Mutating a minibinder against two-component response regulator 24-like

A proline in a loop of the target stands out at this site, its ring surrounded by lysine, threonine and phenylalanine side chains from the binder. The target is two-component response regulator 24-like from malvids, possibly a single domain of it, and the binder is a helical protein of 91 residues.

Target sequence: MASPSTRSYHGCDKDSDGSKRGKLSVLIVDENVLVCRVHEMLVSKLKVAKELLTETATDGKEALDLHLSGSSFDVILMEMDLPIMDGPEVTKKLRAMGVKSIIVGVTSRDSKVDREAFMAAGLDVWLEKPLTAHKLKSVVEALEKK

Starting binder: MKELMKELLKQYLKFGFVKDKEELKEYAKGLEEKDKDPKKRLKKANKKQYKKYKNSSEAEEYKEFIEEFEKMSKGDIKTIVFSLKDFVDEN

The two are predicted to dock like this:
Amino acid sequence: MASPSTRSYHGCDKDSDGSKRGKLSVLIVDENVLVCRVHEMLVSKLKVAKELLTETATDGKEALDLHLSGSSFDVILMEMDLPIMDGPEVTKKLRAMGVKSIIVGVTSRDSKVDREAFMAAGLDVWLEKPLTAHKLKSVVEALEKK
Amino acid sequence: MKELMKELLKQYLKFGFVKDKEELKEYAKGLEEKDKDPKKRLKKANKKQYKKYKNSSEAEEYKEFIEEFEKMSKGDIKTIVFSLKDFVDEN
Repeated sequence: MASPSTRSYHGCDKDSDGSKRGKLSVLIVDENVLVCRVHEMLVSKLKVAKELLTETATDGKEALDLHLSGSSFDVILMEMDLPIMDGPEVTKKLRAMGVKSIIVGVTSRDSKVDREAFMAAGLDVWLEKPLTAHKLKSVVEALEKK
Repeated sequence: MKELMKELLKQYLKFGFVKDKEELKEYAKGLEEKDKDPKKRLKKANKKQYKKYKNSSEAEEYKEFIEEFEKMSKGDIKTIVFSLKDFVDEN
């Protein structure tokens, strides 16, 4: 049975950079529920918006279905290795639908071939696990260029 | 979010993965080196702790802890350990 994604609402303080966006929505896609929760916590530390909304998905099809049902996100943290539909496949499908989210690969994969394949599918940022608050600065940088 | 870190820390201490917060910090620091395998500590701890828990009321919880840890990638374990260290440093 596919689990529905969980939805979390996080308020954060104003003034992380003196110019404040109102809302940030983030989808976290990883098959391990504990990893999703830890990544959620790490994202909440970014403090880049007054309101942070997070959702999680534990497979690629769940992530795709959220978009097909009308959900949208500013940022997607996407594992490469996902059951049912892997990260590159779901990324390709999202881009074909016109999804403009910043898609960040967060993965245990570490080969150049894997990185190139994921980037070619439409990834914006490649981050190798372990995920840290420091590595998430690349995500902030990408958000600022939009 | 803090409740997640509290529960993880309690579990790591309970099952002897680290004996105290200081050992957790040392473990995390050691894992900053790229080639360190976080699962080596688990194998050593599991050998010692298995005898303690196999016939206890906590046998199922211990088994689940070990199984979850074994199936995680090295990167996932490091993510969790580094997050626990940060939590300990902040609290």

All structures here are computed, and every verdict on binding is a prediction drawn from them, not a measurement.

At the start, the binder's helix 5 lays Lys78, Thr79 and Phe82 against that proline, target Pro130. On the same helix, Asp76 and Glu90 form salt bridges with target Lys129 and Lys45, respectively. Binder Leu4, Met5 and Leu8, in helix 1, cover a largely hydrophobic patch that includes target Leu34, Val38 and Met41. Each mutant is made from the working design, the best binder so far, and compared with it.

Y27L leaves the design a stronger predicted binder. Position 27 lies in binder helix 2, where neither tyrosine nor leucine keeps contact with the target. Elsewhere, binder Lys34 now rests against target Asp110 and forms a salt bridge with target Glu128, while binder Glu68 reaches target Leu34. The smaller side chain may let the binder's helices settle differently. This mutant becomes the working design.

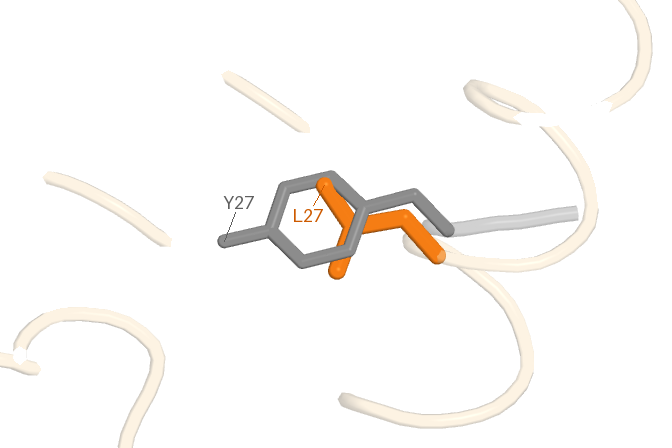
Y27L, with the old side chain gray and the new one orange; target residues, blue in close-ups, are too distant to be drawn here. These views use one predicted model apiece and draw its polar contacts as dashes; the text follows the consensus of the predictions, so the two can differ.

Introduce E22K with E68Q and what you get is no real shift in predicted binding. Binder position 22, in helix 2, stays out of contact with either charge. In helix 4, Gln68 still leans on target Leu34 but lacks the hydrogen bond that glutamate makes to target Asn32. That bond may matter little, unless the two mutations offset each other. Neither is kept.

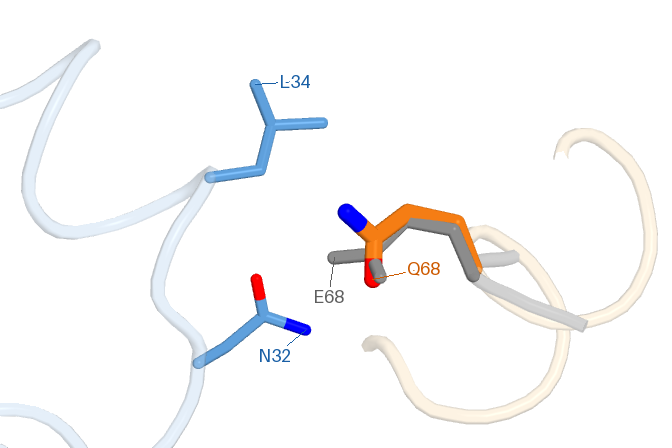
E68Q beside target Asn32 and Leu34.

K34G with E68Q is marked in the prediction as probably a worse binder. Glycine strips the side chain from a binder loop position, ending its contact with target Asp110 and its salt bridge to target Glu128. Binder Gln68 again keeps target Leu34 and loses the bond to Asn32. Since E68Q also belongs to the preceding neutral pair, suspicion falls on the lost lysine or a floppier loop, though neither is isolated. The working design stands.

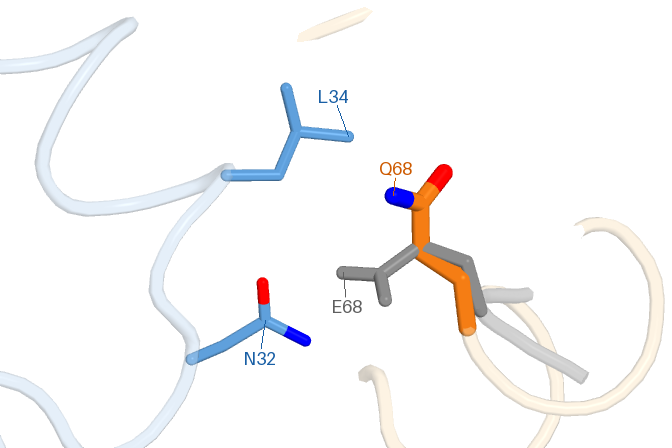
The E68Q mutation, with target Asn32 and Leu34.

If G75A and K78T are introduced, the computed verdict for binding is impairment. Both sit in binder helix 5. Gly75 only grazes target Ser108, Lys129 and Pro130, whereas alanine presses on Lys129, and Thr78 meets Pro130 as lysine does. Farther away, binder Lys34 loses both its partners and binder Glu68 leaves target Leu34. An added methyl group or a shorter, branched side chain could alter how the helix sits. The pair is dropped.

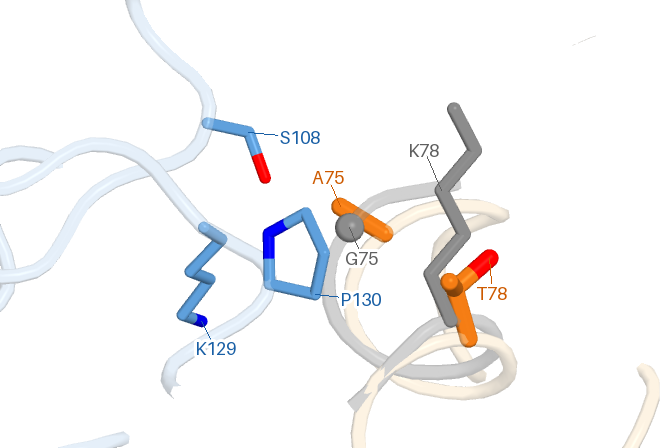
G75A and K78T near target Ser108, Lys129 and Pro130.

Against this target, the K71E and D76E mutant is predicted to bind far worse than the working design. Beforehand, binder Lys71 in helix 4 just brushes target Asn32. Binder Asp76 lies against target Val35 and pairs with Lys129, close to the target's own negative Asp30. The mutant cannot be placed reliably, so its contacts are unknown. A longer acid might fit this spot poorly, and extra negative charge might add repulsion. Both mutations are discarded.

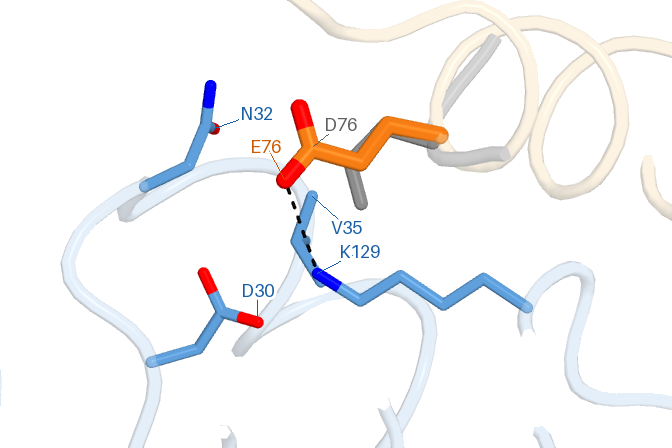
D76E among target Asp30, Asn32, Val35 and Lys129.

E68Q with I80V leaves the design an equally good binder, or nearly so, in the model. Binder Gln68 makes a backbone hydrogen bond with target Asn32 but no longer rests on Leu34. In binder helix 5, Val80, a carbon smaller than isoleucine, gives up target Leu34 and only skims Val38. Binder Met72 also leaves target Leu34, and binder Lys34 leaves target Asp110. The contacts do not explain why these losses cost so little. The working design is unchanged.

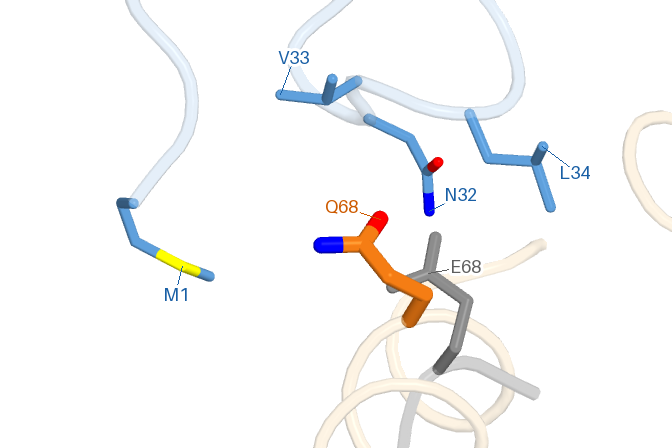
E68Q with the target's Asn32, Val33 and Leu34.

Introduce K71R with E90K and you get a decline in predicted binding. Binder Arg71 loses the faint touch on target Asn32. At binder position 90, the salt bridge to target Lys45 gives way to two neighboring positive charges, a plausible penalty that the pair does not isolate. Binder Lys34, Met72 and Thr79 also stop packing against target Asp110, Leu34 and Leu131, respectively. The mutant is set aside.

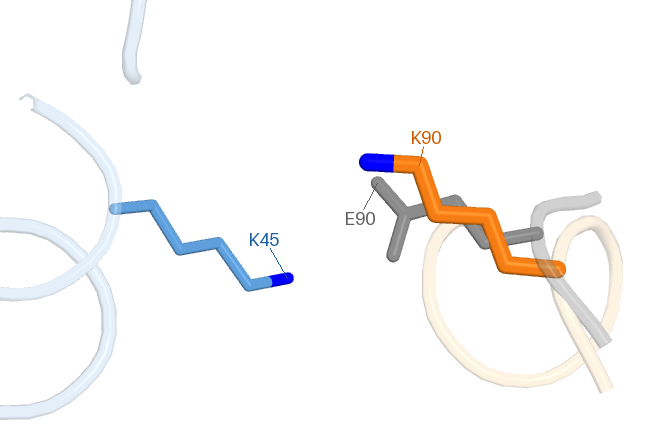
E90K next to target Lys45.

For M72L with G75I, the prediction reads: probably a far worse binder. Binder position 72, in a loop, moves from target Leu34 to Asn32. Ile75 presses into target Ser108, Lys129 and Pro130, which glycine hardly reaches. The whole binder shifts, so that its Met1 gains target Ser44 while its Leu4, Leu8 and Lys34 lose target Val38, Leu34 and Asp110, respectively. Bulk at a close approach may lever other parts of an interface apart. Neither mutation is retained.

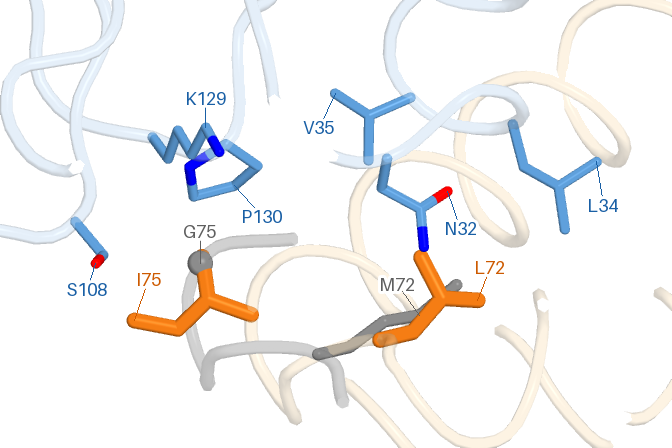
G75I and M72L with target Asn32, Leu34, Val35, Ser108, Lys129 and Pro130.

If L42V is introduced, the expected result is impaired binding. This position in binder helix 3 has no lasting target contact before or after, yet binder Met72 slips off target Leu34. Valine is smaller than leucine and less at home in a helix, so it may support the fold less well. Leucine stays.

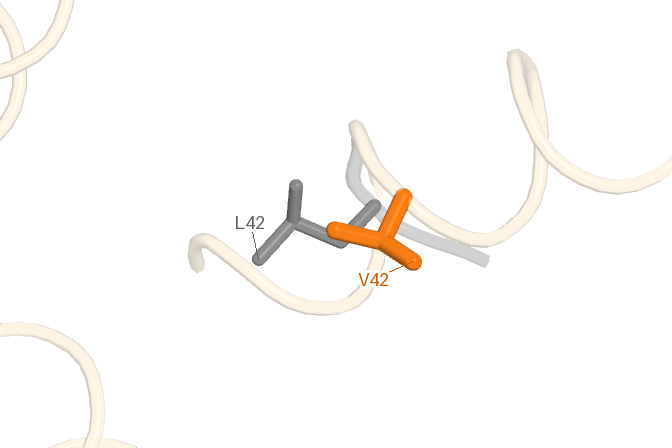
L42V, with the old binder laid onto the new pose and no target residue near enough to draw.

The Y12M and A45V mutant is modelled as a better binder of the target than the working design. Binder positions 12 and 45, in helices 1 and 3, make no stable contact with the target in either form, so the interface offers no explanation. Flexible methionine and a larger hydrophobic valine may improve the binder's internal fit, but their contributions cannot be separated. Both enter the working design.

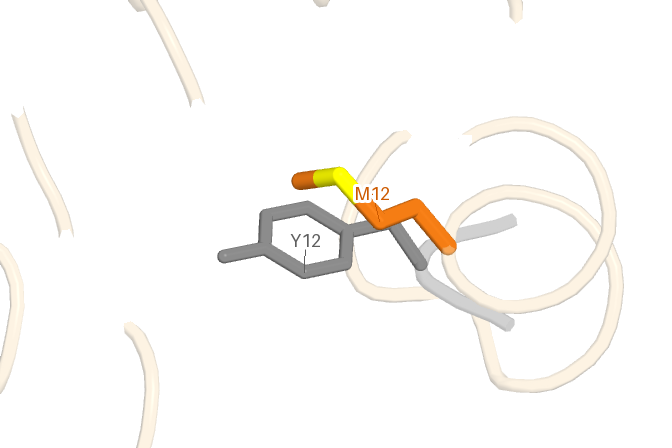
Y12M, with no target residue within drawing range.

Y62L leaves the design a weaker predicted binder. Neither residue at this position in binder helix 4 holds on to the target, and the contacts give no reason for the loss. The aromatic ring may brace the binder itself. The same exchange helps at position 27, which shows how much depends on a residue's surroundings. Binder Tyr62 is retained.

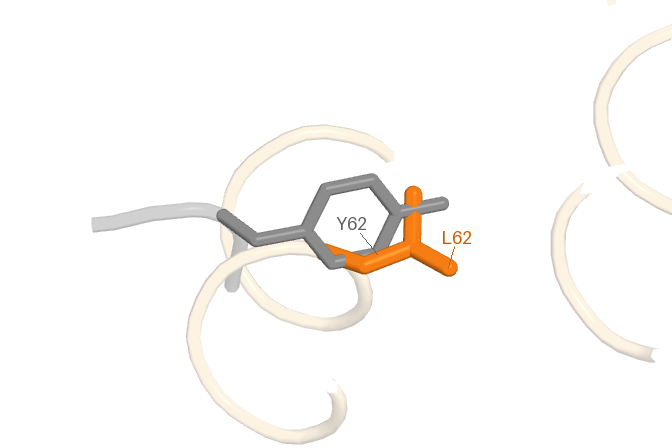
Y62L, with no target residue close enough to show.

Introduce E90D and predicted binding stays about where it is. Aspartate keeps the negative charge but is one methylene shorter, and the salt bridge to target Lys45 dwindles to a marginal contact. A nearby negative charge may be enough here, even without a close pairing. With nothing gained, the working design keeps Glu90.

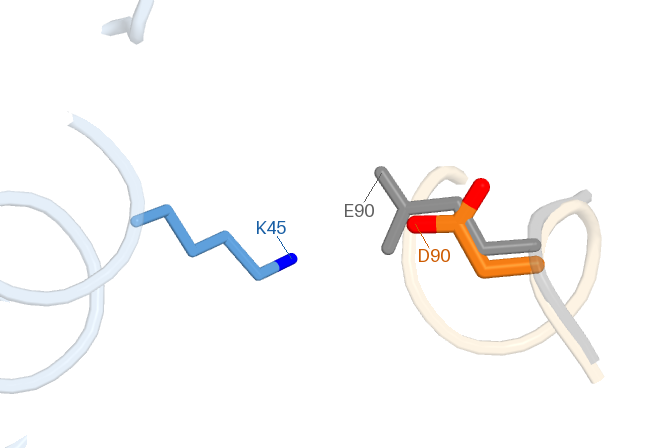
E90D alongside target Lys45.

K78W carries the computed label of a probably much worse binder. Tryptophan lies on target Pro130, as lysine does, but binder Phe82 moves from that proline to target Thr132, and binder Lys34 loses its salt bridge with target Glu128. Aromatic rings often stack well on proline, yet this large one seems to displace a neighbor already covering it. The mutation is rejected.

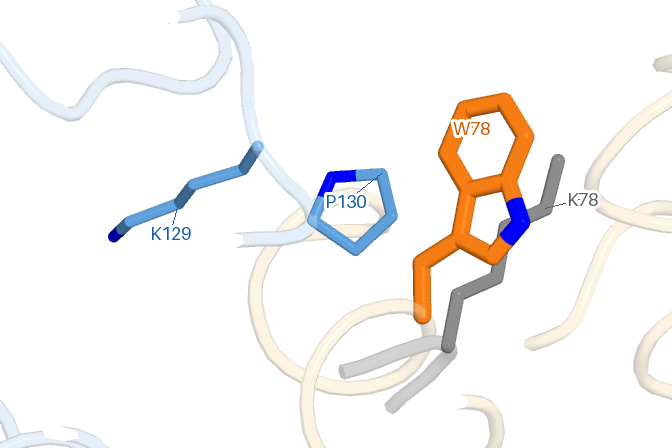
K78W beside target Lys129 and Pro130.

If M1Q and K78R go in together, the predicted verdict is weaker binding. The binder's Met1, by now only in light contact with target Met41, becomes a glutamine that skims target Arg37, Glu40 and Met41. Binder Arg78 preserves both the positive charge and the contact with target Pro130. These small differences do not clearly explain the loss, although a more polar terminus or arginine's broader tip could contribute. Neither is carried forward.

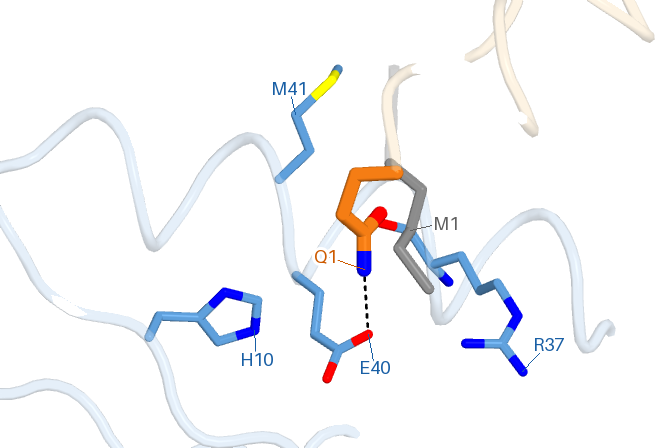
M1Q with target His10, Arg37, Glu40 and Met41.

Toward the target, the F82V and E90A mutant is a worse predicted binder than the working design. Binder Val82 still meets target Pro130, with less surface to offer, and Ala90 cannot pair with target Lys45. Binder Thr79 gains target Val38 but loses its hydrogen bond to the backbone of target Leu131. Binder Asp76 stops packing against target Lys129 and nears the negative target Glu79, while binder Met72 leaves target Leu34. Helix 5 appears to sit less comfortably, and the pair is dropped.

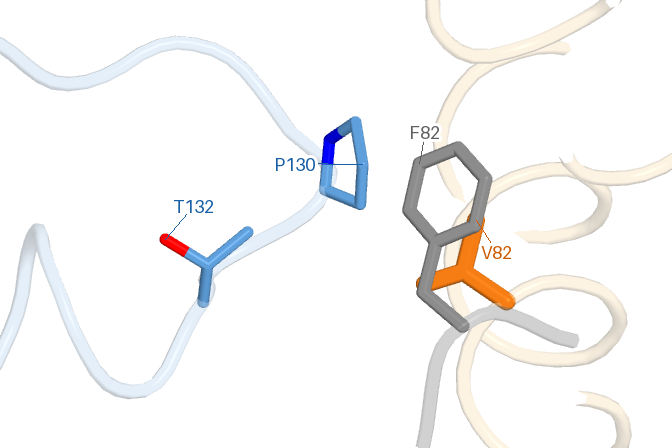
F82V near target Pro130 and Thr132.

E68L with E90M leaves the design a far weaker binder by prediction. Binder Glu68 at this stage lightly touches target Asn32 and Leu34, and leucine retains only a glancing contact with Leu34. Binder Met90 loses the salt bridge to target Lys45 and finds no replacement. Two acids thus become hydrophobic side chains with little to nestle against, probably a poor exchange. The working design stays as it is.

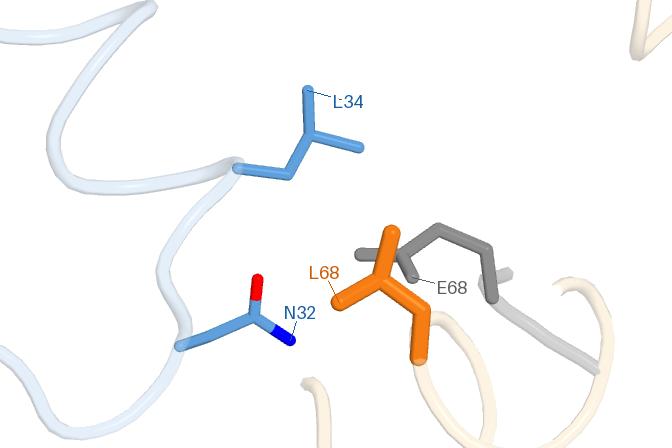
E68L beside target Asn32 and Leu34.

Introduce L8I with E68Q and what you get is an improvement in predicted binding. In binder helix 1, Ile8 keeps leucine's contact with target Leu34 using a differently branched shape. Binder Gln68 settles against that same leucine, which glutamate only brushes, and binder Met72 gains target Asn32. A closer fit around this patch is a reasonable inference. Earlier mutants containing E68Q bring no gain, so the benefit may depend on Ile8 or on the updated background. Both mutations join the working design.

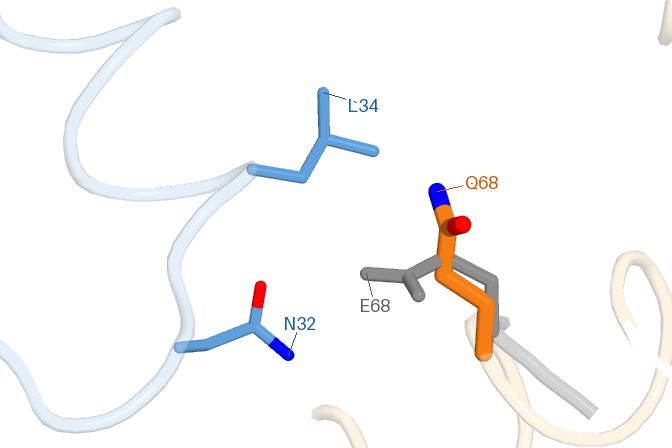
E68Q shown with target Asn32 and Leu34.

The prediction for D86Q is probably a worse binder. In binder helix 5, both aspartate and glutamine sit just within reach of target Lys45, so the contacts alone do not account for the difference. Charges attract over a distance, however, and removing an acid may weaken the pull on that lysine. Binder Asp86 stays.

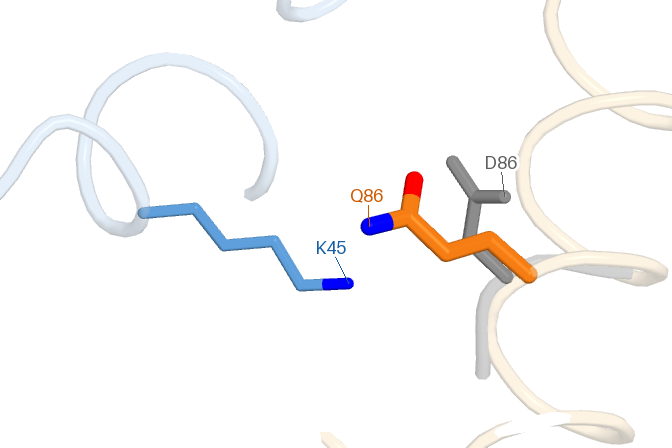
D86Q near target Lys45.

If K78R and E90L are introduced, the modelled verdict for binding is severe impairment. Binder Arg78 remains on target Pro130, but Leu90 forfeits the salt bridge to target Lys45, and binder Thr79 no longer nestles against target Leu131. The result fits a preference for negative charge at position 90, though K78R also appears in another losing pair and may share the blame. Neither is adopted.

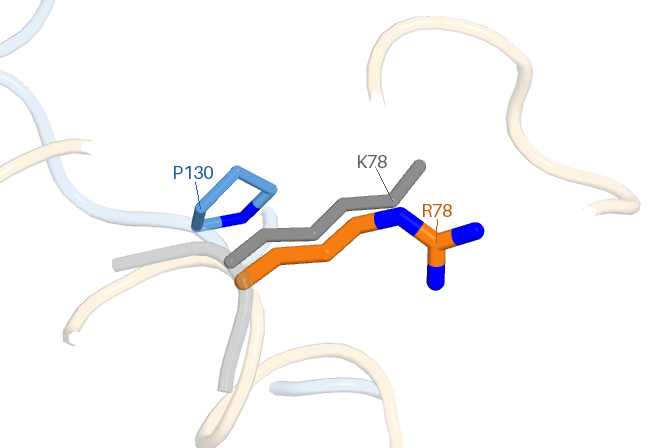
K78R against target Pro130.

The best design overall carries L8I, Y12M, Y27L, A45V and E68Q. It is predicted to bind far better than the starting binder, and its interface is modelled with confidence.

Final binder: MKELMKEILKQMLKFGFVKDKEELKELAKGLEEKDKDPKKRLKKVNKKQYKKYKNSSEAEEYKEFIEQFEKMSKGDIKTIVFSLKDFVDEN

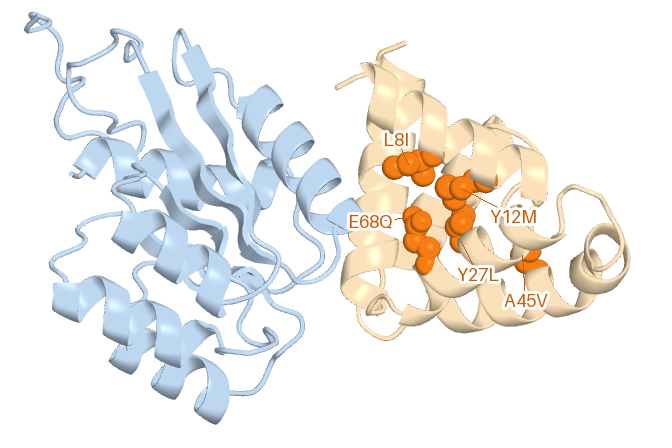
The whole final complex, with the target pale blue, the binder pale orange and the side chains that differ from the start as orange spheres.

The predictions favor a binder that covers target Leu34, Val38 and Met41 with medium-sized hydrophobic side chains, here Met1, Leu4, Met5, Ile8, Met72 and Ile80, with polar Gln68 alongside. Around target Pro130 they favor the binder's slender Lys78, aromatic Phe82 and Thr79, which hydrogen bonds to the backbone of target Leu131. Binder Ser73 adds a hydrogen bond to target Ser108, and glycine appears to suit the close approach at binder position 75.

They also favor complementary charges: binder Lys34 opposite target Glu128, binder Asp76 opposite target Lys129, and acids at binder positions 86 and 90 near target Lys45, with either acid serving at 90. Tryptophan at 78 and glutamine at 86 are each disfavored alone. Enlarging 75, lengthening 76, shrinking 82 and removing the native charge at 34 or 90 also look worth avoiding, although that evidence comes from paired mutations. Away from the interface, the predictions prefer binder Leu27, Leu42, Tyr62 and the pairing of Met12 with Val45, probably because these help hold the contacting side chains in place.